# An antibody Fv against a minor tail protein

## The starting interface

We began with an antibody Fv that sat across several strands and loops of its target, a minor tail protein, using all three VH loops and the first and third VL loops.

Target sequence: MAVGRRFHSVTQRLTGAPVATGDTVVWRAPWPCRVTHIRAYRTGGAANAVNAKINSTNVLSANLTAGSSAFASGATDQTDDAGVGSGKMAAGDVLAFTVVSGDGTLLVLQADIEIDKDVTEL

Starting design: VH: QVQLKESGPGLVAPSQSLSITCTVSGFSLKHYQVSWIRQPPGKGLEWLGVIQGDGSAHYNSAFLSRLSISKDNSKSQVFLKMNSLQTDDTAIYYCVRVSNNGLDVWGAGTTVTVSS VL: DVLMTQTPLSLPVSLGDQASISCRSSQSLVGGGGYSLLEWYLQKPGQSPQLLIYKASNRFSGVPDRFSGSGSGTDFTLKINRVEAEDLGLYYCFQDIYLPWTFGGGTKLEIK

Predicted complex (target, then binder):
């Protein structure tokens, strides 16, 4: 990801029979930023509920049911500068995807990330 | 503080459509899901469906052909529409906030009676 | 659909008794982190249901410690130590892991 872009994307593909529940560490933030959305797509089974964690704290205030014909999306509270559900990450914070439940056989997970600090004008 | 309030028609004739509005306060519909649940007189709770922050909805298959859930984030409103009402659709209808720990805040419910 | 079976359907008690309500699911409710994602709700007469227990054993905020949940997988129990008058009403177990989300049939806790 090039320096100076406002956005970053983290993705993970999980497979299983069904995909195992639990956490998968996917990213360590190199600078302050905000997870703006968690997105999830499933094939197989009937449903998956997902979330993500920054360190040990849930990213979404409500778990997201994965879509099966399109990605489903959950948004963080991007007006909150602190607190659970804001998506705020300090440098060094760890992002993990959480498979809460479900019976999907393929799960594609995405976190959209916006960089908070100003990019120095060029 | 978190609140949900249902507003519905009260009395509806058979074969007509039901429209109920849930007005929420103290939280954003972008960040939480809202579920609809009903309770017929003297009977248990029955899950109807849920709408997620992104506007996608999931329905109980028993109602799929006649049930629609939508929302307007800017008005903090969630809408339930049910077609082809029959007398056994008489119930209290609840809208409920869904969080990571379950159905944590319930509306007071609105009674809908289907009768000629 | 995940079938949620509650027993008993009616539970008459005297105030101060211990009460025990059972819920059995047709599928395992074990989810992320190894927790069983089972909830208990109380509906007092004339009121909306209220959340009591989540993740099988965690009391929701403001719920008295005389309420306890236990069990895992498919078999769950709600216990009330020393029933009080405010505890009377309908109790429901609920799962929201699998679509459609399903409630148990309910258990009425009432004075004998």
């Amino acid at each position: 990801m090039a320096v100076g872009r406002r956005f970053h994307s983290v993705t993970q593909r999980l497979t299983g029979a069904p995909v195992a529940t639990g956490d998968t560490v996917v990213w360590r933030a190199p600078w302050p930023c905000r997870v703006t959305h968690i997105r999830a797509y499933r094939t197989g089974g009937a449903a998956n509920a997902v979330n993500a964690k920054i360190n040990s704290t849930n990213v979404l205030s409500a778990n997201l049911t994965a879509g099966s014909s399109a990605f489903a999306s959950g948004a963080t509270d991007q007006t909150d500068d602190a607190g659970v559900g804001s998506g705020k990450m300090a440098a060094g914070d760890v992002l993990a995807f959480t498979v809460v439940s479900g019976d999907g056989t393929l799960l594609v997970l995405q976190a959209d990330i916006e960089i908070d600090k100003d990019v120095t004008e060029l | 503080q978190v609140q949900l309030k249902e507003s519905g028609p009260g009395l509806v004739a058979p074969s007509q459509s039901l429209s109920i509005t849930c007005t929420v306060s103290g939280f954003s519909l972008k960040h939480y899901q809202v579920s609809w649940i009903r309770q017929p007189p003297g009977k248990g709770l029955e899950w109807l469906g849920v709408i997620q922050g992104d506007g996608s909805a999931h329905y109980n298959s028993a109602f799929l052909s006649r049930l629609s859930i939508s929302k307007d984030n800017s008005k903090s409103q969630v809408f339930l529409k049910m077609n082809s009402l029959q007398t056994d659709d008489t119930a209290i209808y609840y809208c409920v906030r869904v969080s990571n720990n379950g159905l944590d805040v319930w509306g007071a419910g609105t009674t809908v009676t289907v009768s000629s | 659909d995940v079938l949620m079976t509650q027993t008993p359907l009616s539970l008459p008690v005297s105030l101060g008794d211990q009460a025990s309500i059972s819920c059995r699911s047709s599928q395992s409710l074990v989810g992320g982190g190894g927790y069983s994602l089972l909830e208990w709700y109380l509906q007092k007469p004339g009121q909306s249901p209220q959340l009591l227990i989540y993740k099988a054993s965690n009391r929701f905020s403001g719920v008295p410690d005389r309420f306890s949940g236990s069990g895992s997988g498919t078999d769950f129990t709600l216990k009330i130590n020393r029933v009080e008058a405010e505890d009377l009403g309908l109790y429901y177990c609920f799962q929201d892991i699998y679509l459609p989300w399903t409630f148990g049939g309910g258990t009425k806790l009432e004075i004998k």

Every structure and binding effect I describe was computed, and none was measured. Residues are numbered sequentially along each chain, without an antibody numbering scheme.

VH made most of its hydrogen bonds to the target's backbone. VH Asn100 lay along target Leu60 to Asn63, VH Gln33 and Gln52 met target Asn63 and Thr65, and VH Asp54 and His31 covered parts of the stretch from target Ala72 to Asp77. VL touched the target at Ala47 and from Val100 to Gly102.

Each variant was made from, and compared with, the best design so far, which I call the template.

## The VH loops and CDR-L1

The first variant combined VH Q33Y with VL G32M and was predicted to bind far worse. VH Gln33 had hydrogen-bonded to the backbone of target Asn63, and VL Gly32 had paired backbone to backbone with target Val100. The variant could not be placed reliably, so its contacts were unknown. Added bulk may have disrupted either close approach, but we could not tell which change was responsible.

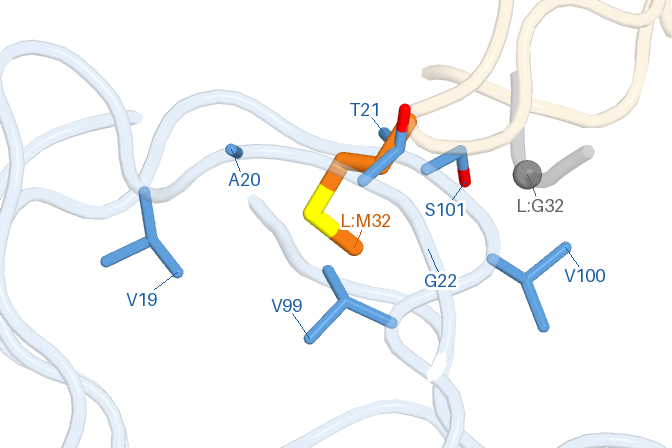
VL G32M overlaid on the template's pose near target Thr21, Val99 and Val100, with the old side chain gray, the new one orange and target residues blue. Each close-up shows one of several predicted models, with close polar atoms joined by dashes; only those that persist from model to model count as bonds in the text.

With VH D54R alone, predicted binding was also much worse. The aspartate had rested against target Ala72 and Ser73 and hydrogen-bonded to the Ser73 backbone, whereas the arginine variant found no convincing position. Arginine is long, positive and a hydrogen-bond donor, so it probably could not stand in for a short acceptor.

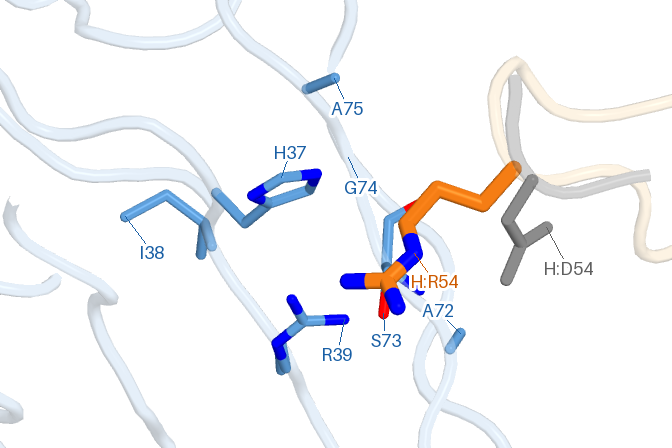
VH D54R overlaid on the template's pose, with target Arg39, Ala72 and Ser73.

Next came VH N100Y, which was predicted to bind far worse. The asparagine had hydrogen-bonded to target Asn51 and to the backbone from Leu60 through Asn63, while nestling against Ser61 and Ala62. With tyrosine, the arrangement of the complex became uncertain. A small amide can both donate and accept hydrogen bonds in a tight space, and a large ring presumably could not reproduce that network.

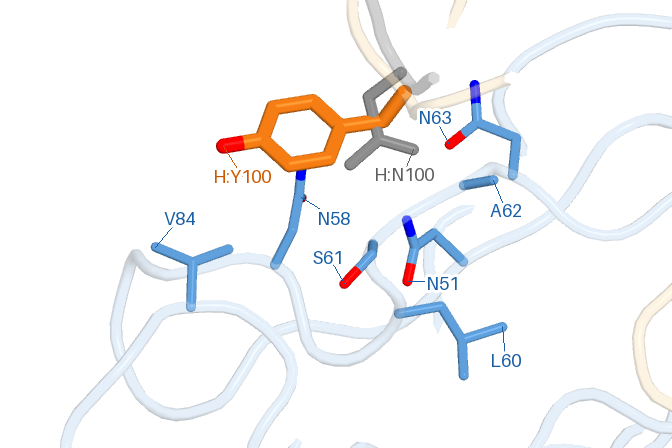
VH N100Y with target Asn51 and Leu60 through Asn63.

Pairing VH S99R with VL G31K made modelled binding much worse. VH Ser99 had only brushed target Ser61 and Ala62, and VL Gly31 had grazed target Thr21 and Val100. No dependable complex emerged, and such faint contacts did little to explain the loss. One or both sites may have lacked room for a long, charged side chain.

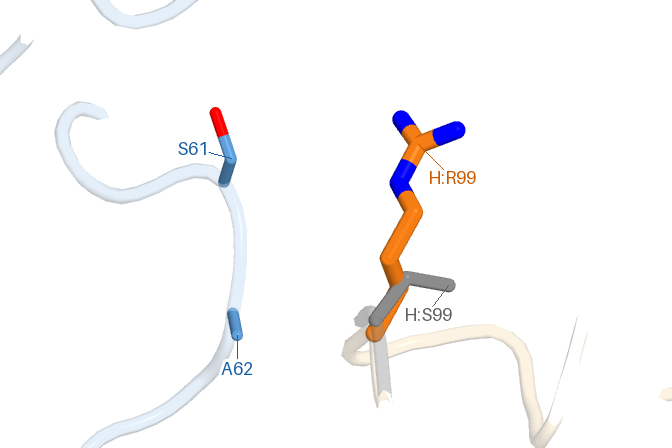
VH S99R overlaid on the template's pose beside target Ser61 and Ala62.

The variant carrying VH Q52T and VL G32V was predicted to bind far worse, leaving the starting design as the template. VH Gln52 had lain against target Thr65 and hydrogen-bonded to its backbone, while VL Gly32 held the backbone of target Val100. The new contacts could not be established. Threonine may have been too short to reach, or branched valine may have distorted the glycine-rich VL loop.

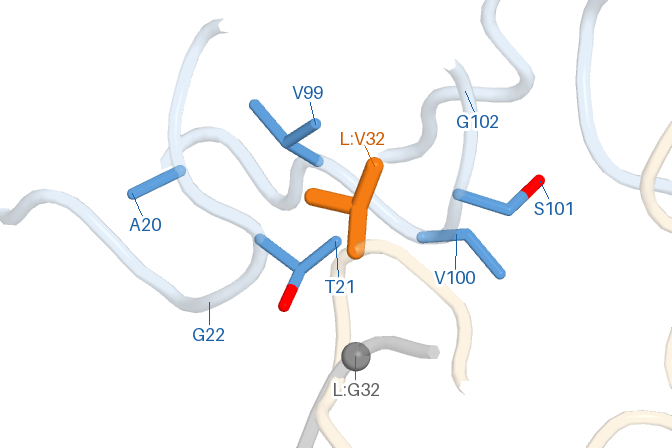
VL G32V overlaid on the template's pose near target Thr21, Val100 and Ser101.

VH Q33N was predicted to bind better, and it became the template. Both glutamine and asparagine hydrogen-bonded to the backbone of target Asn63, so the contacts alone did not explain the gain. Asparagine carries the same amide on a side chain one methylene shorter. My inference is that it made the bond with less crowding, or with less flexibility to give up.

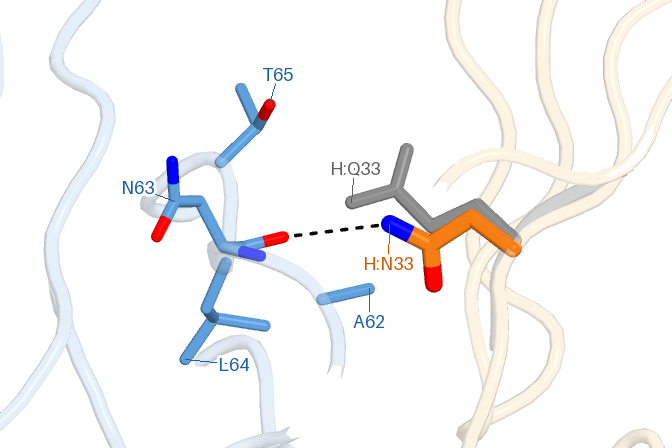
VH Q33N with target Ala62, Asn63, Leu64 and Thr65.

## The VL side of the interface

On the new template, VL I97N with VL L99V was predicted to bind much worse. VL Ile97 had leaned on target Ser101 and hydrogen-bonded to it through its own backbone, and VL Leu99 had covered target Ala47. The variant had no trustworthy placement. One change added polarity and the other shortened a nonpolar side chain, so lost packing at either site was a plausible cause.

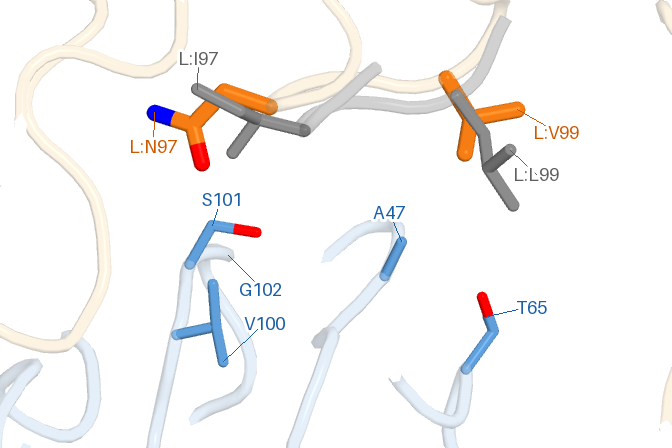
VL I97N and L99V overlaid on the template's pose, with target Ala47, Thr65 and Ser101.

For VL G32R, the prediction was far worse binding. Glycine had made the backbone pairing with target Val100, and with arginine the Fv could no longer be positioned with confidence. This time the glycine was replaced alone, so the loss belonged to this position. Glycine permits close approaches and backbone angles that other residues resist, which would also fit the earlier results with methionine and valine.

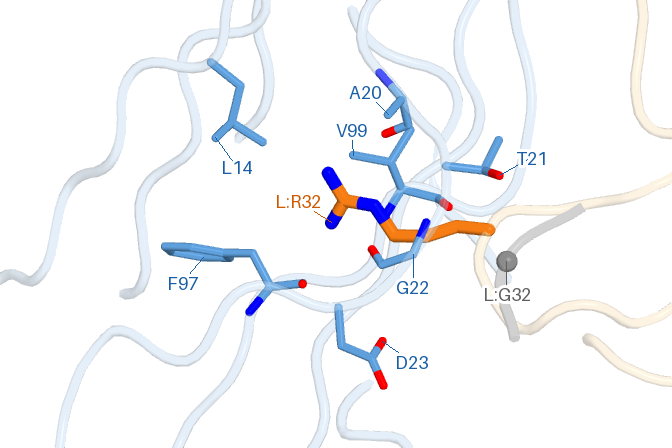
VL G32R overlaid on the template's pose near target Thr21, Gly22, Asp23 and Val99.

## Around target Ser73 and the neighbouring contacts

Together, VH H31L and VH D54N were predicted to make binding much worse. VH His31 had lain across target Ala75, Thr76 and Asp77, hydrogen-bonding to the Thr76 backbone, while VH Asp54 still held target Ser73. The variant's binding mode was unresolved. Leucine cannot make a side-chain hydrogen bond, and asparagine keeps aspartate's shape but loses its charge. Either difference could have mattered.

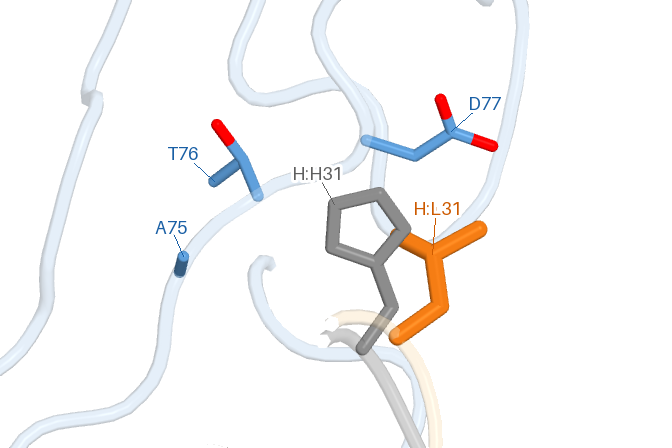
VH H31L overlaid on the template's pose beside target Ala75, Thr76 and Asp77.

The VH D54E variant was predicted to bind far worse. Where aspartate had pressed against target Ser73 and hydrogen-bonded to its backbone, glutamate only skimmed that residue. Notice that the charge stayed the same. The extra methylene apparently moved the carboxylate out of position, suggesting that negative charge helped little without the matching reach.

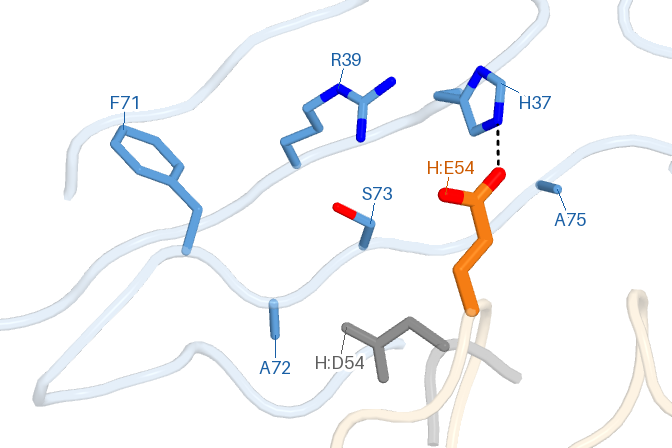
VH D54E with target Arg39, Phe71, Ala72 and Ser73.

Much worse binding was predicted for VH S99D combined with VL Y98K. VH Ser99 had been in glancing contact with target Ser61 and Ala62, and VL Tyr98 had rested on target Gly102. No reliable contacts could be read from the variant. Both changes put charges beside uncharged target residues, where shedding water may have been costly, and one also removed an aromatic ring. Their effects could not be separated.

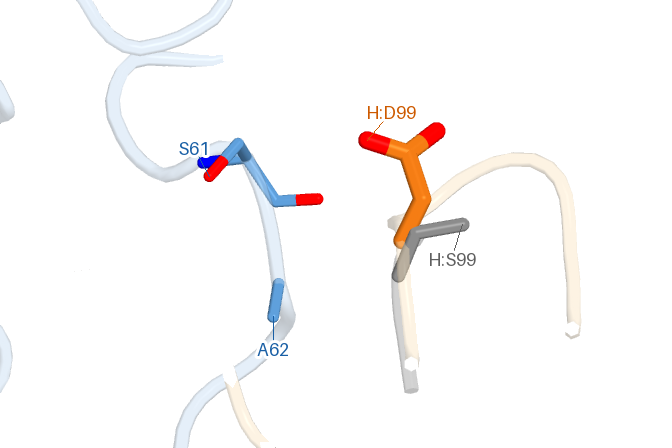
VH S99D with target Ser61 and Ala62.

Back at VH position 54, D54Y was predicted to bind far worse. Aspartate's hold on target Ser73 gave way to a complex too uncertain to interpret. Arginine, glutamate and tyrosine had now each lost ground as single changes. They differ in charge but are all larger than aspartate, which pointed to a site suited to a short acceptor.

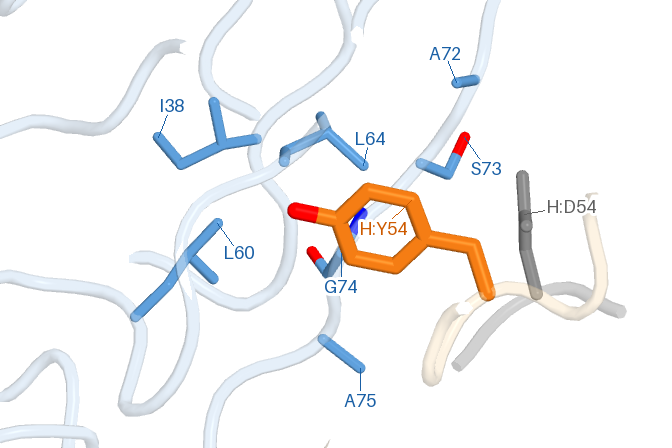
VH D54Y overlaid on the template's pose near target Ala72, Ser73, Gly74 and Ala75.

VH N33K with VH D54A was likewise predicted to bind much worse, so the template still carried only VH Q33N. The original residues had hydrogen-bonded to the backbone at target Asn63 and Ser73, respectively, and the variant settled into no clear position. Alanine has no polar side chain, and lysine swaps a compact amide for a long cation, so either anchor may have been lost.

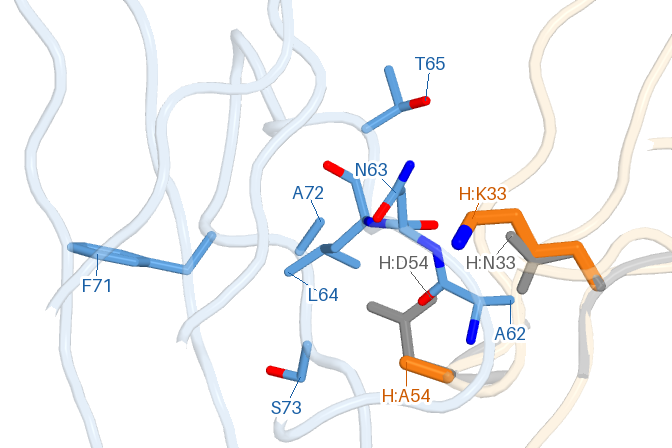
VH N33K and D54A overlaid on the template's pose, with target Asn63, Thr65, Ala72 and Ser73.

## Around target Ala47, Thr65 and Ser61

The combination of VL N58D and VL L99F was predicted to bind better, and both changes entered the template. VL residue 58 had no persistent contact with the target before or after. At VL position 99, leucine had touched target Ala47, and phenylalanine kept that contact while also reaching target Thr65. A broad ring could plausibly cover the methyl groups of both residues. Neither change was tried alone, however, so an indirect contribution from the new aspartate remained possible.

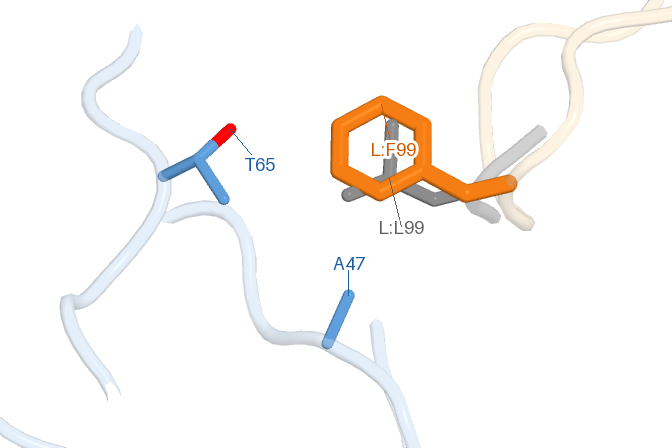
VL L99F with target Ala47 and Thr65.

Against that template, VH Y32E was predicted to bind far worse and was not kept. The tyrosine had sat against target Ser61, and the glutamate variant yielded no credible placement. Trading a broad ring for a flexible acid probably removed packing surface, and it may also have unsettled the loop.

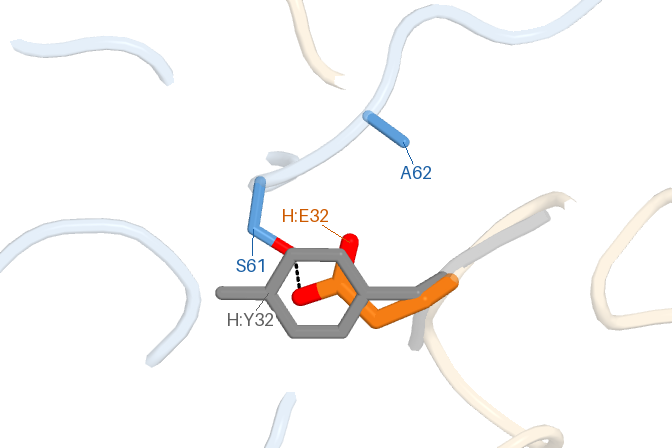
VH Y32E with target Ser61 and Ala62.

## The whole interface

The best design carried VH Q33N, VL N58D and VL L99F. It was predicted to bind far better than the starting design, and its interface was modelled with confidence.

Final design: VH: QVQLKESGPGLVAPSQSLSITCTVSGFSLKHYNVSWIRQPPGKGLEWLGVIQGDGSAHYNSAFLSRLSISKDNSKSQVFLKMNSLQTDDTAIYYCVRVSNNGLDVWGAGTTVTVSS VL: DVLMTQTPLSLPVSLGDQASISCRSSQSLVGGGGYSLLEWYLQKPGQSPQLLIYKASDRFSGVPDRFSGSGSGTDFTLKINRVEAEDLGLYYCFQDIYFPWTFGGGTKLEIK

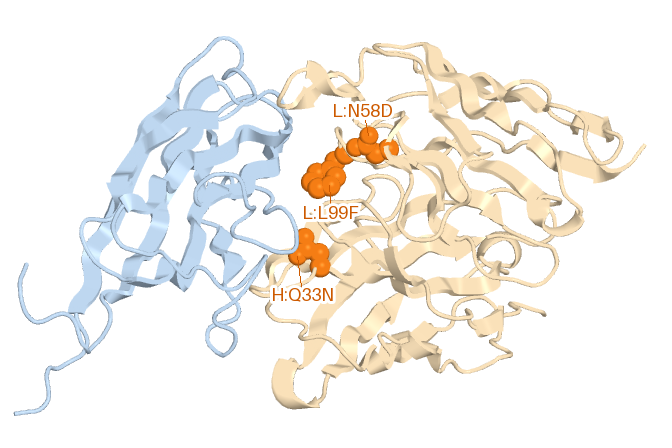
The whole final complex, with the target pale blue, the binder pale orange and side chains that differ from the start as orange spheres.

So what did this target want from a binder? The predictions favored polar side chains sized to meet its backbone: VH Asn100 along target Leu60 to Asn63, VH Asn33 at target Asn63, and VH Asp54 at target Ser73. VH His31 and Gln52 added similar bonds at target Thr76 and Thr65, although neither was changed alone.

Around those bonds, the predictions favored keeping the ring of VH Tyr32 against target Ser61, and keeping VL Gly32 for the backbone pairing with target Val100. They also favored VL Phe99 over target Ala47 and Thr65, at least in the company of VL Asp58.

They argued against enlarging VH Asp54, VH Asn100 or VL Gly32, and every variant that introduced a new charge at a contacting position fared much worse. The predicted gains came with modest changes that preserved existing contacts while adjusting a side chain's reach.